This site on a Serratia type II toxin-antitoxin system RelE/ParE family toxin posed a mixed chemical problem. Lysines and arginines lay beside an aspartate and several hydrophobic side chains, so a binder had to pair charges and cover nonpolar surface within the same patch. All structures and binding outcomes here were computed, not measured.

Target sequence: MADIYLTKTFQGFAARERISDATIVKAAREMQHQRYDANLGGCVYKKRIARAGAGKRGGYRVLIVFRDEDRLFFMRGFAKSERENISADELQGLKHLAALYSWSTTGSYGG

Starting antibody Fv: VH: EVQLVESGGGLVQPGGSLRLSCAASGFTFSDYDMHWVRQAPGKGLEWVAYIDPGIGLTYYADSVKGRFTISADTSKNTAYLQMNSLRAEDTAVYYCARDRDPSGPSYLAYWGQGTLVTVSS VL: DIQMTQSPSSLSASVGDRVTITCRASQSIRSFLAWYQQKPGKAPKLLIYSASSLQSGVPSRFSGSRSGTDFTLTISSLQPEDFATYYCQQVYEMPYTFGQGTKVEIK

Folding the sequences together gives this model.
Amino acid sequence: MADIYLTKTFQGFAARERISDATIVKAAREMQHQRYDANLGGCVYKKRIARAGAGKRGGYRVLIVFRDEDRLFFMRGFAKSERENISADELQGLKHLAALYSWSTTGSYGG
Amino acid sequence: EVQLVESGGGLVQPGGSLRLSCAASGFTFSDYDMHWVRQAPGKGLEWVAYIDPGIGLTYYADSVKGRFTISADTSKNTAYLQMNSLRAEDTAVYYCARDRDPSGPSYLAYWGQGTLVTVSS
Amino acid sequence: DIQMTQSPSSLSASVGDRVTITCRASQSIRSFLAWYQQKPGKAPKLLIYSASSLQSGVPSRFSGSRSGTDFTLTISSLQPEDFATYYCQQVYEMPYTFGQGTKVEIK
């Protein structure tokens, strides 16, 4: 099992959207098996999780996940909505934050 | 039947602007990622831009970043490419394309027939 | 950015020949690779996705394979309608770069 980390922003989203821990764990397993929807560079990924629905594709939630080896950081979530768009500046901010996590971890072993 | 129809190409001078449209039909527009790919005359394919219309996530090739803006209007089932500060090297046929599947990697299974943009003084 | 180096840039072949086109990625892309066929004046057509999966409606004489970062498109017995330009594309990490293309011509 990968180590799973949730940002405060993601935790708020998951609570609002009633996303269970089981759903998060499933998304994490899929990420570990390279099942994601887009690789945005810098080990930042877009991952869709479907809502329960009939035989047609229904509403979905989009997760932004940073992966550092066997650690997965769930950074943000978006419900399908025009009001929850991600900007290019915001994406760059998430990638910058992800890079800081990687550098901090490396520096922790003071070498 | 999935259909993508590009429009808005034409002749424009260097430094000018042009807006391309990609009218989509035959699928739920907000469920699929959309791309622009261009091809200069006699040259190969170059990936240009990406949008997830459902959440507005965008991404650009370095060659166009800061000059081009991809957008989508889900109420009109249309993606757009706003091209500013055009250069001679932007001369190409511009295709819009849609992912094969609503999730997973972006294998481009559906393409429009393209619209020609010519940047010349 | 991930560079895709395609070879050869062109080749001449006869109907019935076995044709092999290769594409090398500058880093691991796993199997996130597509092959496209393009005829003059037409949009590209997806042939192979996920390195080796045949797109619906594509003849079985087309096949794809992967060895590490080397990818191969094979046409087992070239047909008249296969004279075209072929492109690989990585879809592992944005920007989704193409190879420079391989033109297959009548000998």

Numbering is sequential along each chain. Binder residues are marked VH or VL, and their contact partners belong to the target. Each mutant was built on, and compared with, the best design so far, the incumbent.

## Mutant 1

VH p.Asp99Asn changed a residue with no steady target contact, and VH p.Gly104Thr one whose backbone hydrogen-bonded to Asp37. What the pair did, basically, was boost predicted binding greatly, and both were kept. VH Thr104 only grazed Tyr36 and Asp37, and VH Asn99 made no steady contact, but VH Tyr32 gained a hydrogen bond to Arg57, while VH Pro102 packed against Arg48 and VH Pro105 against Tyr36. The benefit may have come indirectly, from a reshaped CDR-H3.

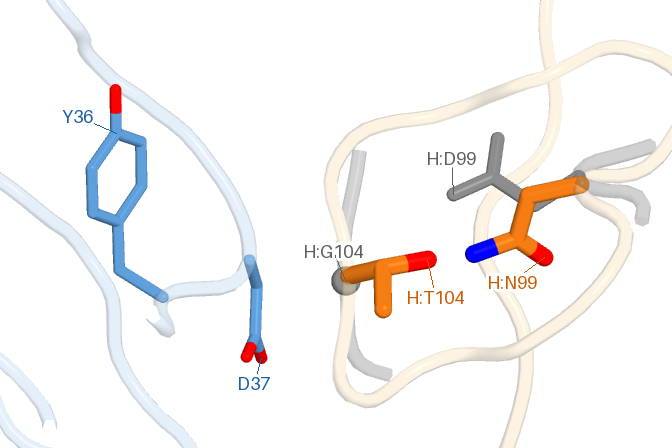
VH p.Gly104Thr and p.Asp99Asn near Tyr36 and Asp37, with old side chains gray, new ones orange and target residues blue. In every panel, a dashed line is a polar contact in that particular model; only those that persist from model to model count as bonds in the text.

## Mutant 2

VH p.Tyr50Trp replaced a hydrogen-bond partner of Lys46, VH p.Ser103His a serine grazing Tyr36, Asp37 and Lys56, and VL p.Tyr92Val a residue backbone-bonded to Asn39. Modeling suggested that the binder lost much of its affinity. No reliable pose emerged, so the cause could not be located.

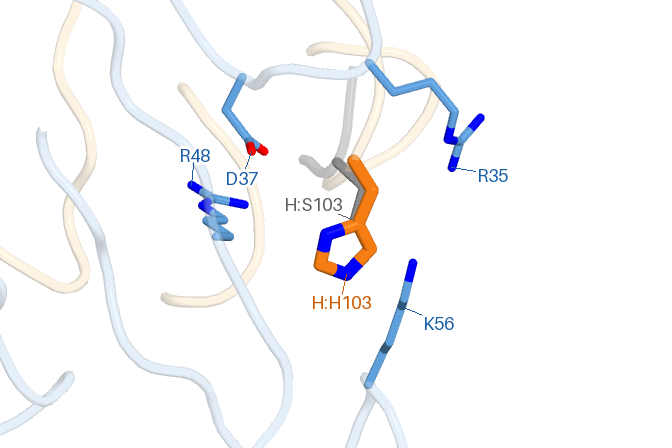
VH p.Ser103His with target Arg35, Asp37, Arg48 and Lys56.

## Mutant 3

VH p.Thr28Asp and p.Ser30Trp altered residues that, respectively, brushed Lys80 and backbone-bonded to Arg61; VL p.Tyr96Met replaced a ring skimming Asp37 to Asn39. Once these were made, the predicted grip was looser than the incumbent's. VH Asp28 salt-bridged to Lys80 and VH Trp30 packed against Arg61, Ala79 and Lys80, but VH Asp31 lost its own Lys80 bridge and VL Met96 had no steady contact. The new bridge perhaps merely displaced the old.

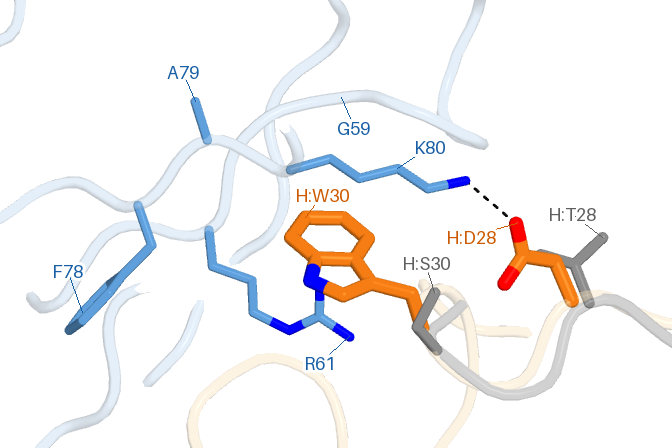
VH p.Ser30Trp and p.Thr28Asp with target Arg61, Ala79 and Lys80.

## Mutant 4

VH p.Asp33Phe replaced the carboxylate bridging Lys46 and Arg48, and VH p.Thr58Val a residue just reaching Leu91. The predicted effect was a large drop in binding, with no trustworthy pose. A phenyl ring cannot form those salt bridges, making it the likelier culprit.

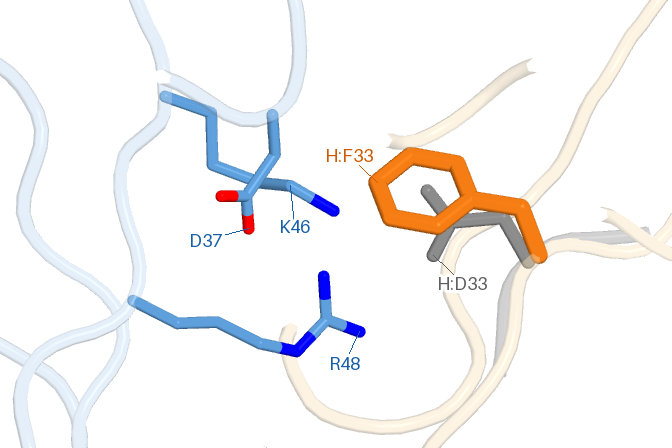
VH p.Asp33Phe, laid onto the incumbent's pose, with target Asp37, Lys46 and Arg48.

## Mutant 5

VH p.Ile55Met changed a side chain packed against Arg61 and Phe78, and VH p.Thr104Ser one grazing Tyr36 and Asp37. Modeling suggested that the binder lost affinity. VH Met55 additionally reached Lys46 and Leu63, and VH Ser104 touched what threonine had, but VL Arg30 lost a salt bridge to Glu69 and VL Phe32 its packing on Gln34. Giving up two β-branched residues may have cost rigidity.

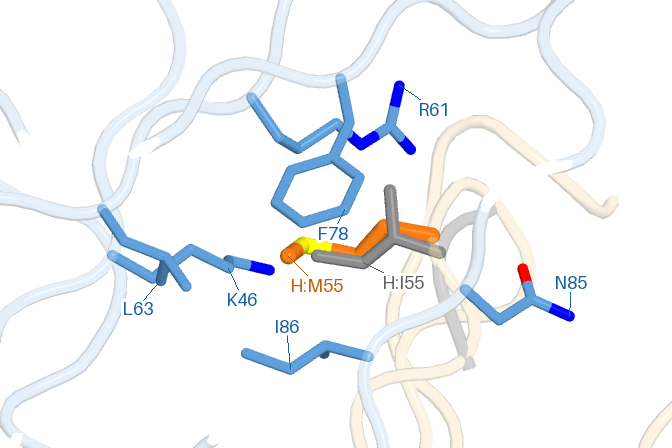
VH p.Ile55Met with target Lys46, Arg61, Leu63 and Phe78.

## Mutant 6

VH p.Asp33Tyr revisited the partner of Lys46 and Arg48, while VL p.Glu93Ser shortened a side chain lying against Asn39 and Gly41. With both in place, the modeled grip was far looser, and the pose uncertain. Again, a neutral ring probably could not replace the charge.

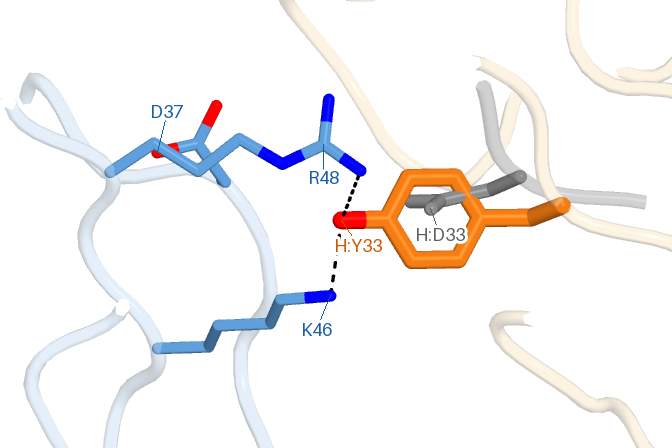
VH p.Asp33Tyr with target Asp37, Lys46 and Arg48.

## Mutant 7

VH p.Gly54Ala added a methyl where glycine brushed Arg61 and Lys80, and VL p.Glu93Ile replaced the glutamate against Asn39 and Gly41. What they did was boost predicted binding, and both were carried forward. VH Ala54 grazed Val62, Glu84 and Asn85, and VL Ile93 packed against Asn39. VH Asp31 picked up Tyr60, but bonds to Arg57 and Arg61 disappeared, and VH Asp33 and Asp52 approached the like-charged Asp37. This mixed exchange did not clearly explain the gain.

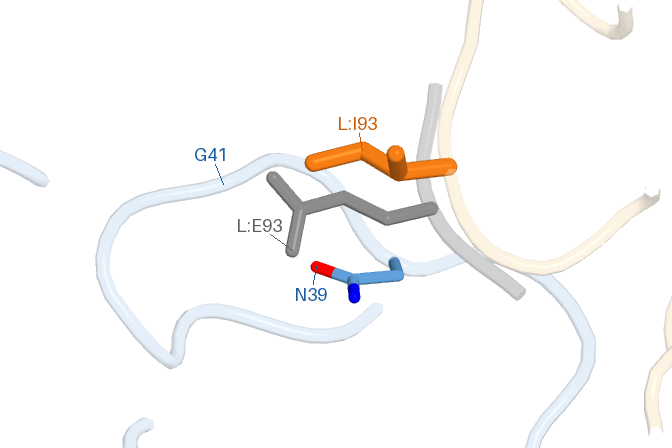
VL p.Glu93Ile with target Asn39 and Gly41.

## Mutant 8

VH p.Asp52Val replaced another partner of Lys46 and Arg48, VH p.Tyr59Leu a ring contacting Leu40 and Leu91, and VL p.Tyr92Asn the residue backbone-bonded to Asn39. Modeling suggested a severe loss of affinity and gave no dependable pose. Valine's inability to form salt bridges was a plausible cause, though leucine also lacked the hydroxyl to bond with Leu40's backbone.

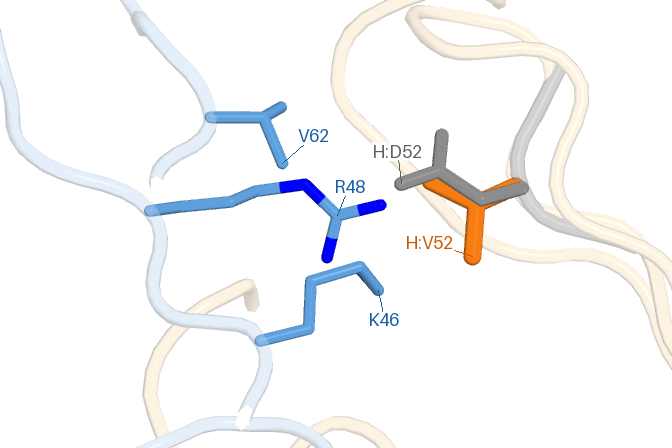
VH p.Asp52Val, laid onto the incumbent's pose, with target Lys46, Arg48 and Val62.

## Mutant 9

VH p.Tyr32Phe altered a residue grazing Arg48, and VH p.Tyr50Asp the one hydrogen-bonded to Lys46. Once both were made, the predicted grip was far weaker than the incumbent's. VH Phe32 still grazed Arg48, but VH Asp50 made no steady contact, and the bridge from VH Asp31 to Lys80 went. Despite its complementary charge, aspartate was probably too short to stand in for tyrosine.

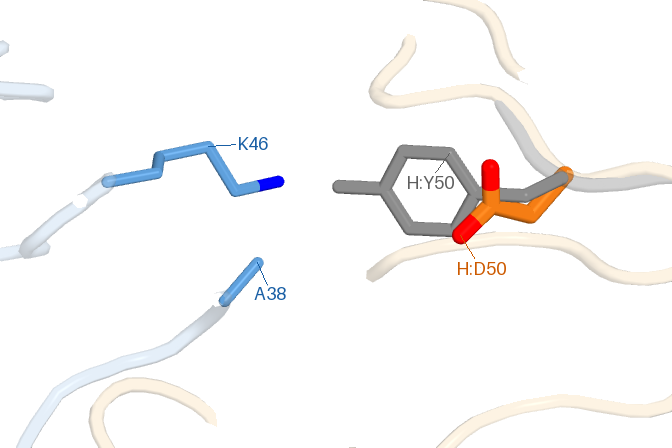
VH p.Tyr50Asp with target Ala38 and Lys46.

## Mutant 10

VH p.Tyr32Asn changed the same light contact with Arg48, VH p.Ser103Thr a serine brushing Tyr60 and nearby residues, and VL p.Gln55Glu a residue without steady contact. Together they boosted predicted binding, and all three joined the incumbent. VH Thr103 packed against Tyr60, VH Asp31 hydrogen-bonded to that residue's backbone, and VH Pro105 packed against Tyr36. Threonine's extra methyl may have helped, since contacts at the other two mutated sites were unchanged.

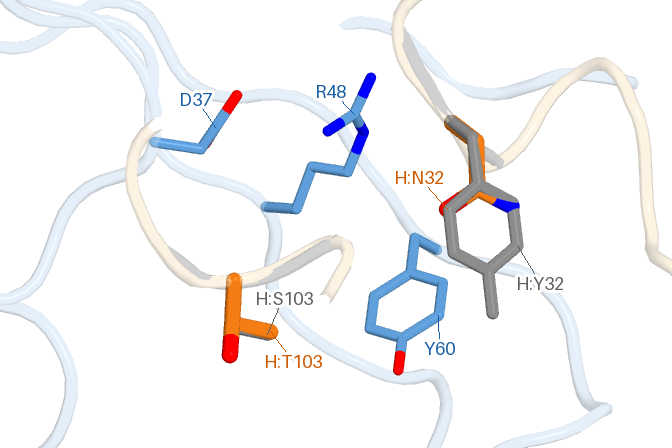
VH p.Ser103Thr and p.Tyr32Asn with target Asp37, Arg48 and Tyr60.

## Mutant 11

VH p.Tyr50Trp again replaced the Lys46 partner, now alongside VH p.Ser106Gly at a serine grazing Asp37. Modeling suggested that the binder lost affinity. VH Trp50 packed against Ala38, Leu40 and Lys46 without the hydrogen bond, VH Gly106 had no steady contact, and bonds to the backbones of Leu40 and Tyr60 vanished. Extra packing apparently did not repay the lost polar contacts.

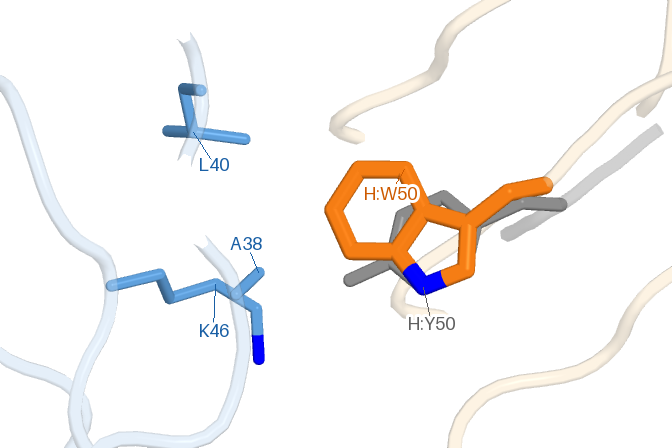
VH p.Tyr50Trp with target Ala38, Leu40 and Lys46.

## Mutant 12

VH p.Ala54Lys changed a residue near Glu84 and Asn85, VH p.Leu57Tyr one nestled against Leu40, Lys46 and Ile86, and VL p.Tyr96Leu one skimming Asp37 and Ala38. With these made, the computed grip was much looser, and no pose was convincing. The two larger VH side chains may have crowded the site.

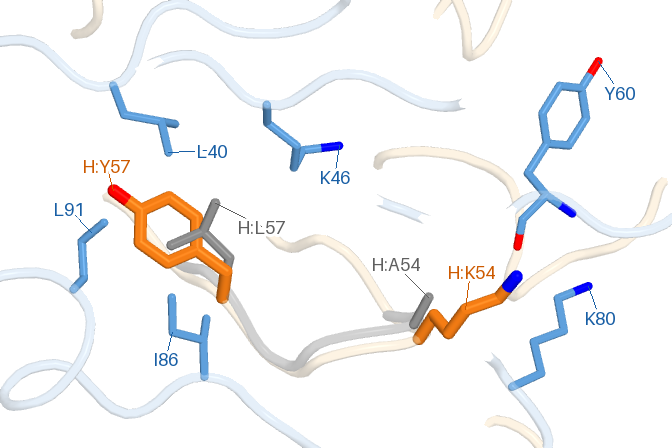
VH p.Leu57Tyr and p.Ala54Lys, laid onto the incumbent's pose, with target Leu40, Lys46, Lys80 and Ile86.

## Mutant 13

VH p.Leu57Val shortened the side chain against Leu40, Lys46 and Ile86, and VL p.Ile93Thr the one against Asn39. What this did, basically, was reduce predicted binding. VH Val57 retained only Ile86, and VL Thr93 scarcely reached Asn39. Lost packing probably outweighed a new hydrogen bond from VH Tyr59 to Lys95.

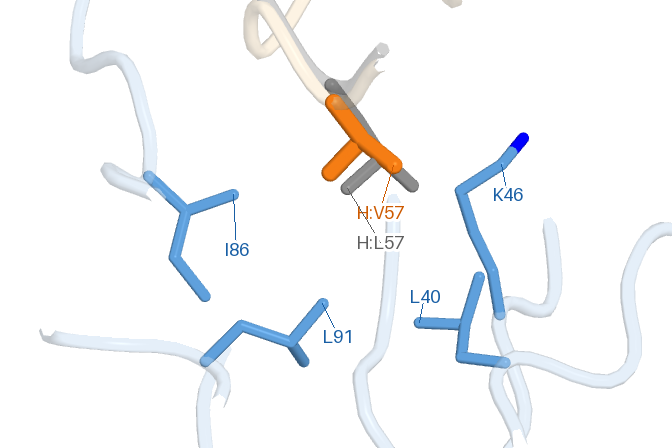
VH p.Leu57Val with target Leu40, Lys46 and Ile86.

## Mutant 14

VH p.Tyr50Leu and VL p.Tyr92Ser replaced the hydrogen-bond partners of Lys46 and Asn39, respectively. Modeling suggested a steep fall in affinity, without a credible pose. Leucine could not bond to Lys46; VL Tyr92 had bonded through its backbone, so any role for its ring was less clear.

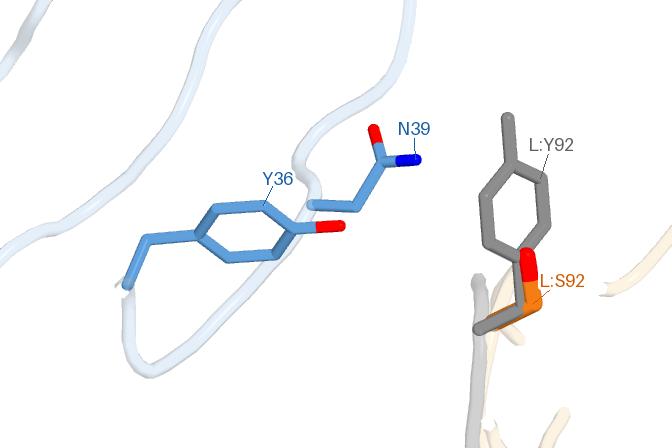
VL p.Tyr92Ser, laid onto the incumbent's pose, with target Tyr36 and Asn39.

## Mutant 15

VH p.Tyr50Ile changed the Lys46 partner, VH p.Leu57Gln the leucine against Leu40, Lys46 and Ile86, and VL p.Arg30Gln a residue resting on Gln34. Once these were made, the predicted grip was far looser and the pose unresolved. Removing a hydroxyl from a polar contact while putting an amide among hydrophobic groups may have mismatched both sites.

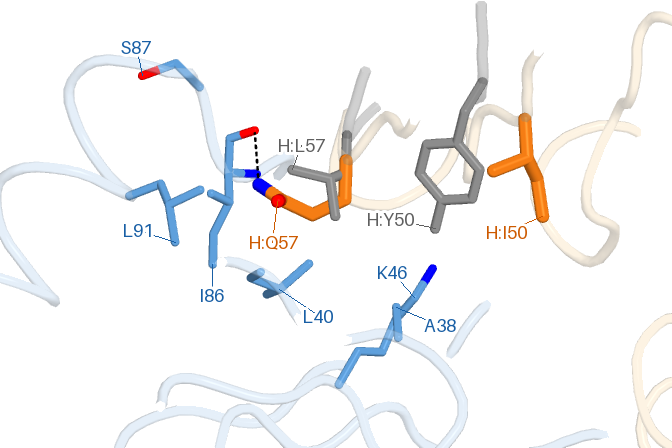
VH p.Leu57Gln and p.Tyr50Ile with target Leu40, Lys46 and Ile86.

## What the predictions favored

Mutant 10 was the best design overall, with a confidently modeled interface and far stronger predicted binding than the start. It carried VH p.Tyr32Asn, p.Gly54Ala, p.Asp99Asn, p.Ser103Thr and p.Gly104Thr, plus VL p.Gln55Glu and p.Glu93Ile.

Final sequence: VH: EVQLVESGGGLVQPGGSLRLSCAASGFTFSDNDMHWVRQAPGKGLEWVAYIDPAIGLTYYADSVKGRFTISADTSKNTAYLQMNSLRAEDTAVYYCARNRDPTTPSYLAYWGQGTLVTVSS VL: DIQMTQSPSSLSASVGDRVTITCRASQSIRSFLAWYQQKPGKAPKLLIYSASSLESGVPSRFSGSRSGTDFTLTISSLQPEDFATYYCQQVYIMPYTFGQGTKVEIK

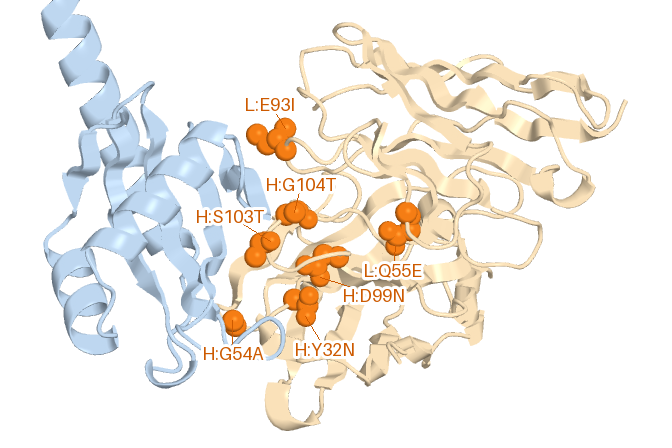
The final complex, with the target pale blue, the binder pale orange and side chains differing from the start as orange spheres.

No mutation was tested alone, so individual preferences remained inferences. The predictions favored carboxylates at VH 33 and 52 for Lys46 and Arg48, another at VH 31 for Lys80, and tyrosine at VH 50 to hydrogen-bond with Lys46. Around that polar core they favored VH Ile55 against Val62, Phe78 and Ile86, VH Leu57 and Tyr59 against Leu40, and VL Tyr92 and Ile93 at Asn39. Gains came with modest changes at the periphery, including threonines at VH 103 and 104, beside Tyr60 and Tyr36. The changes to avoid were neutralizing the central aspartates, replacing either VH Tyr50 or VL Tyr92, and making VH Leu57 shorter, bulkier or polar.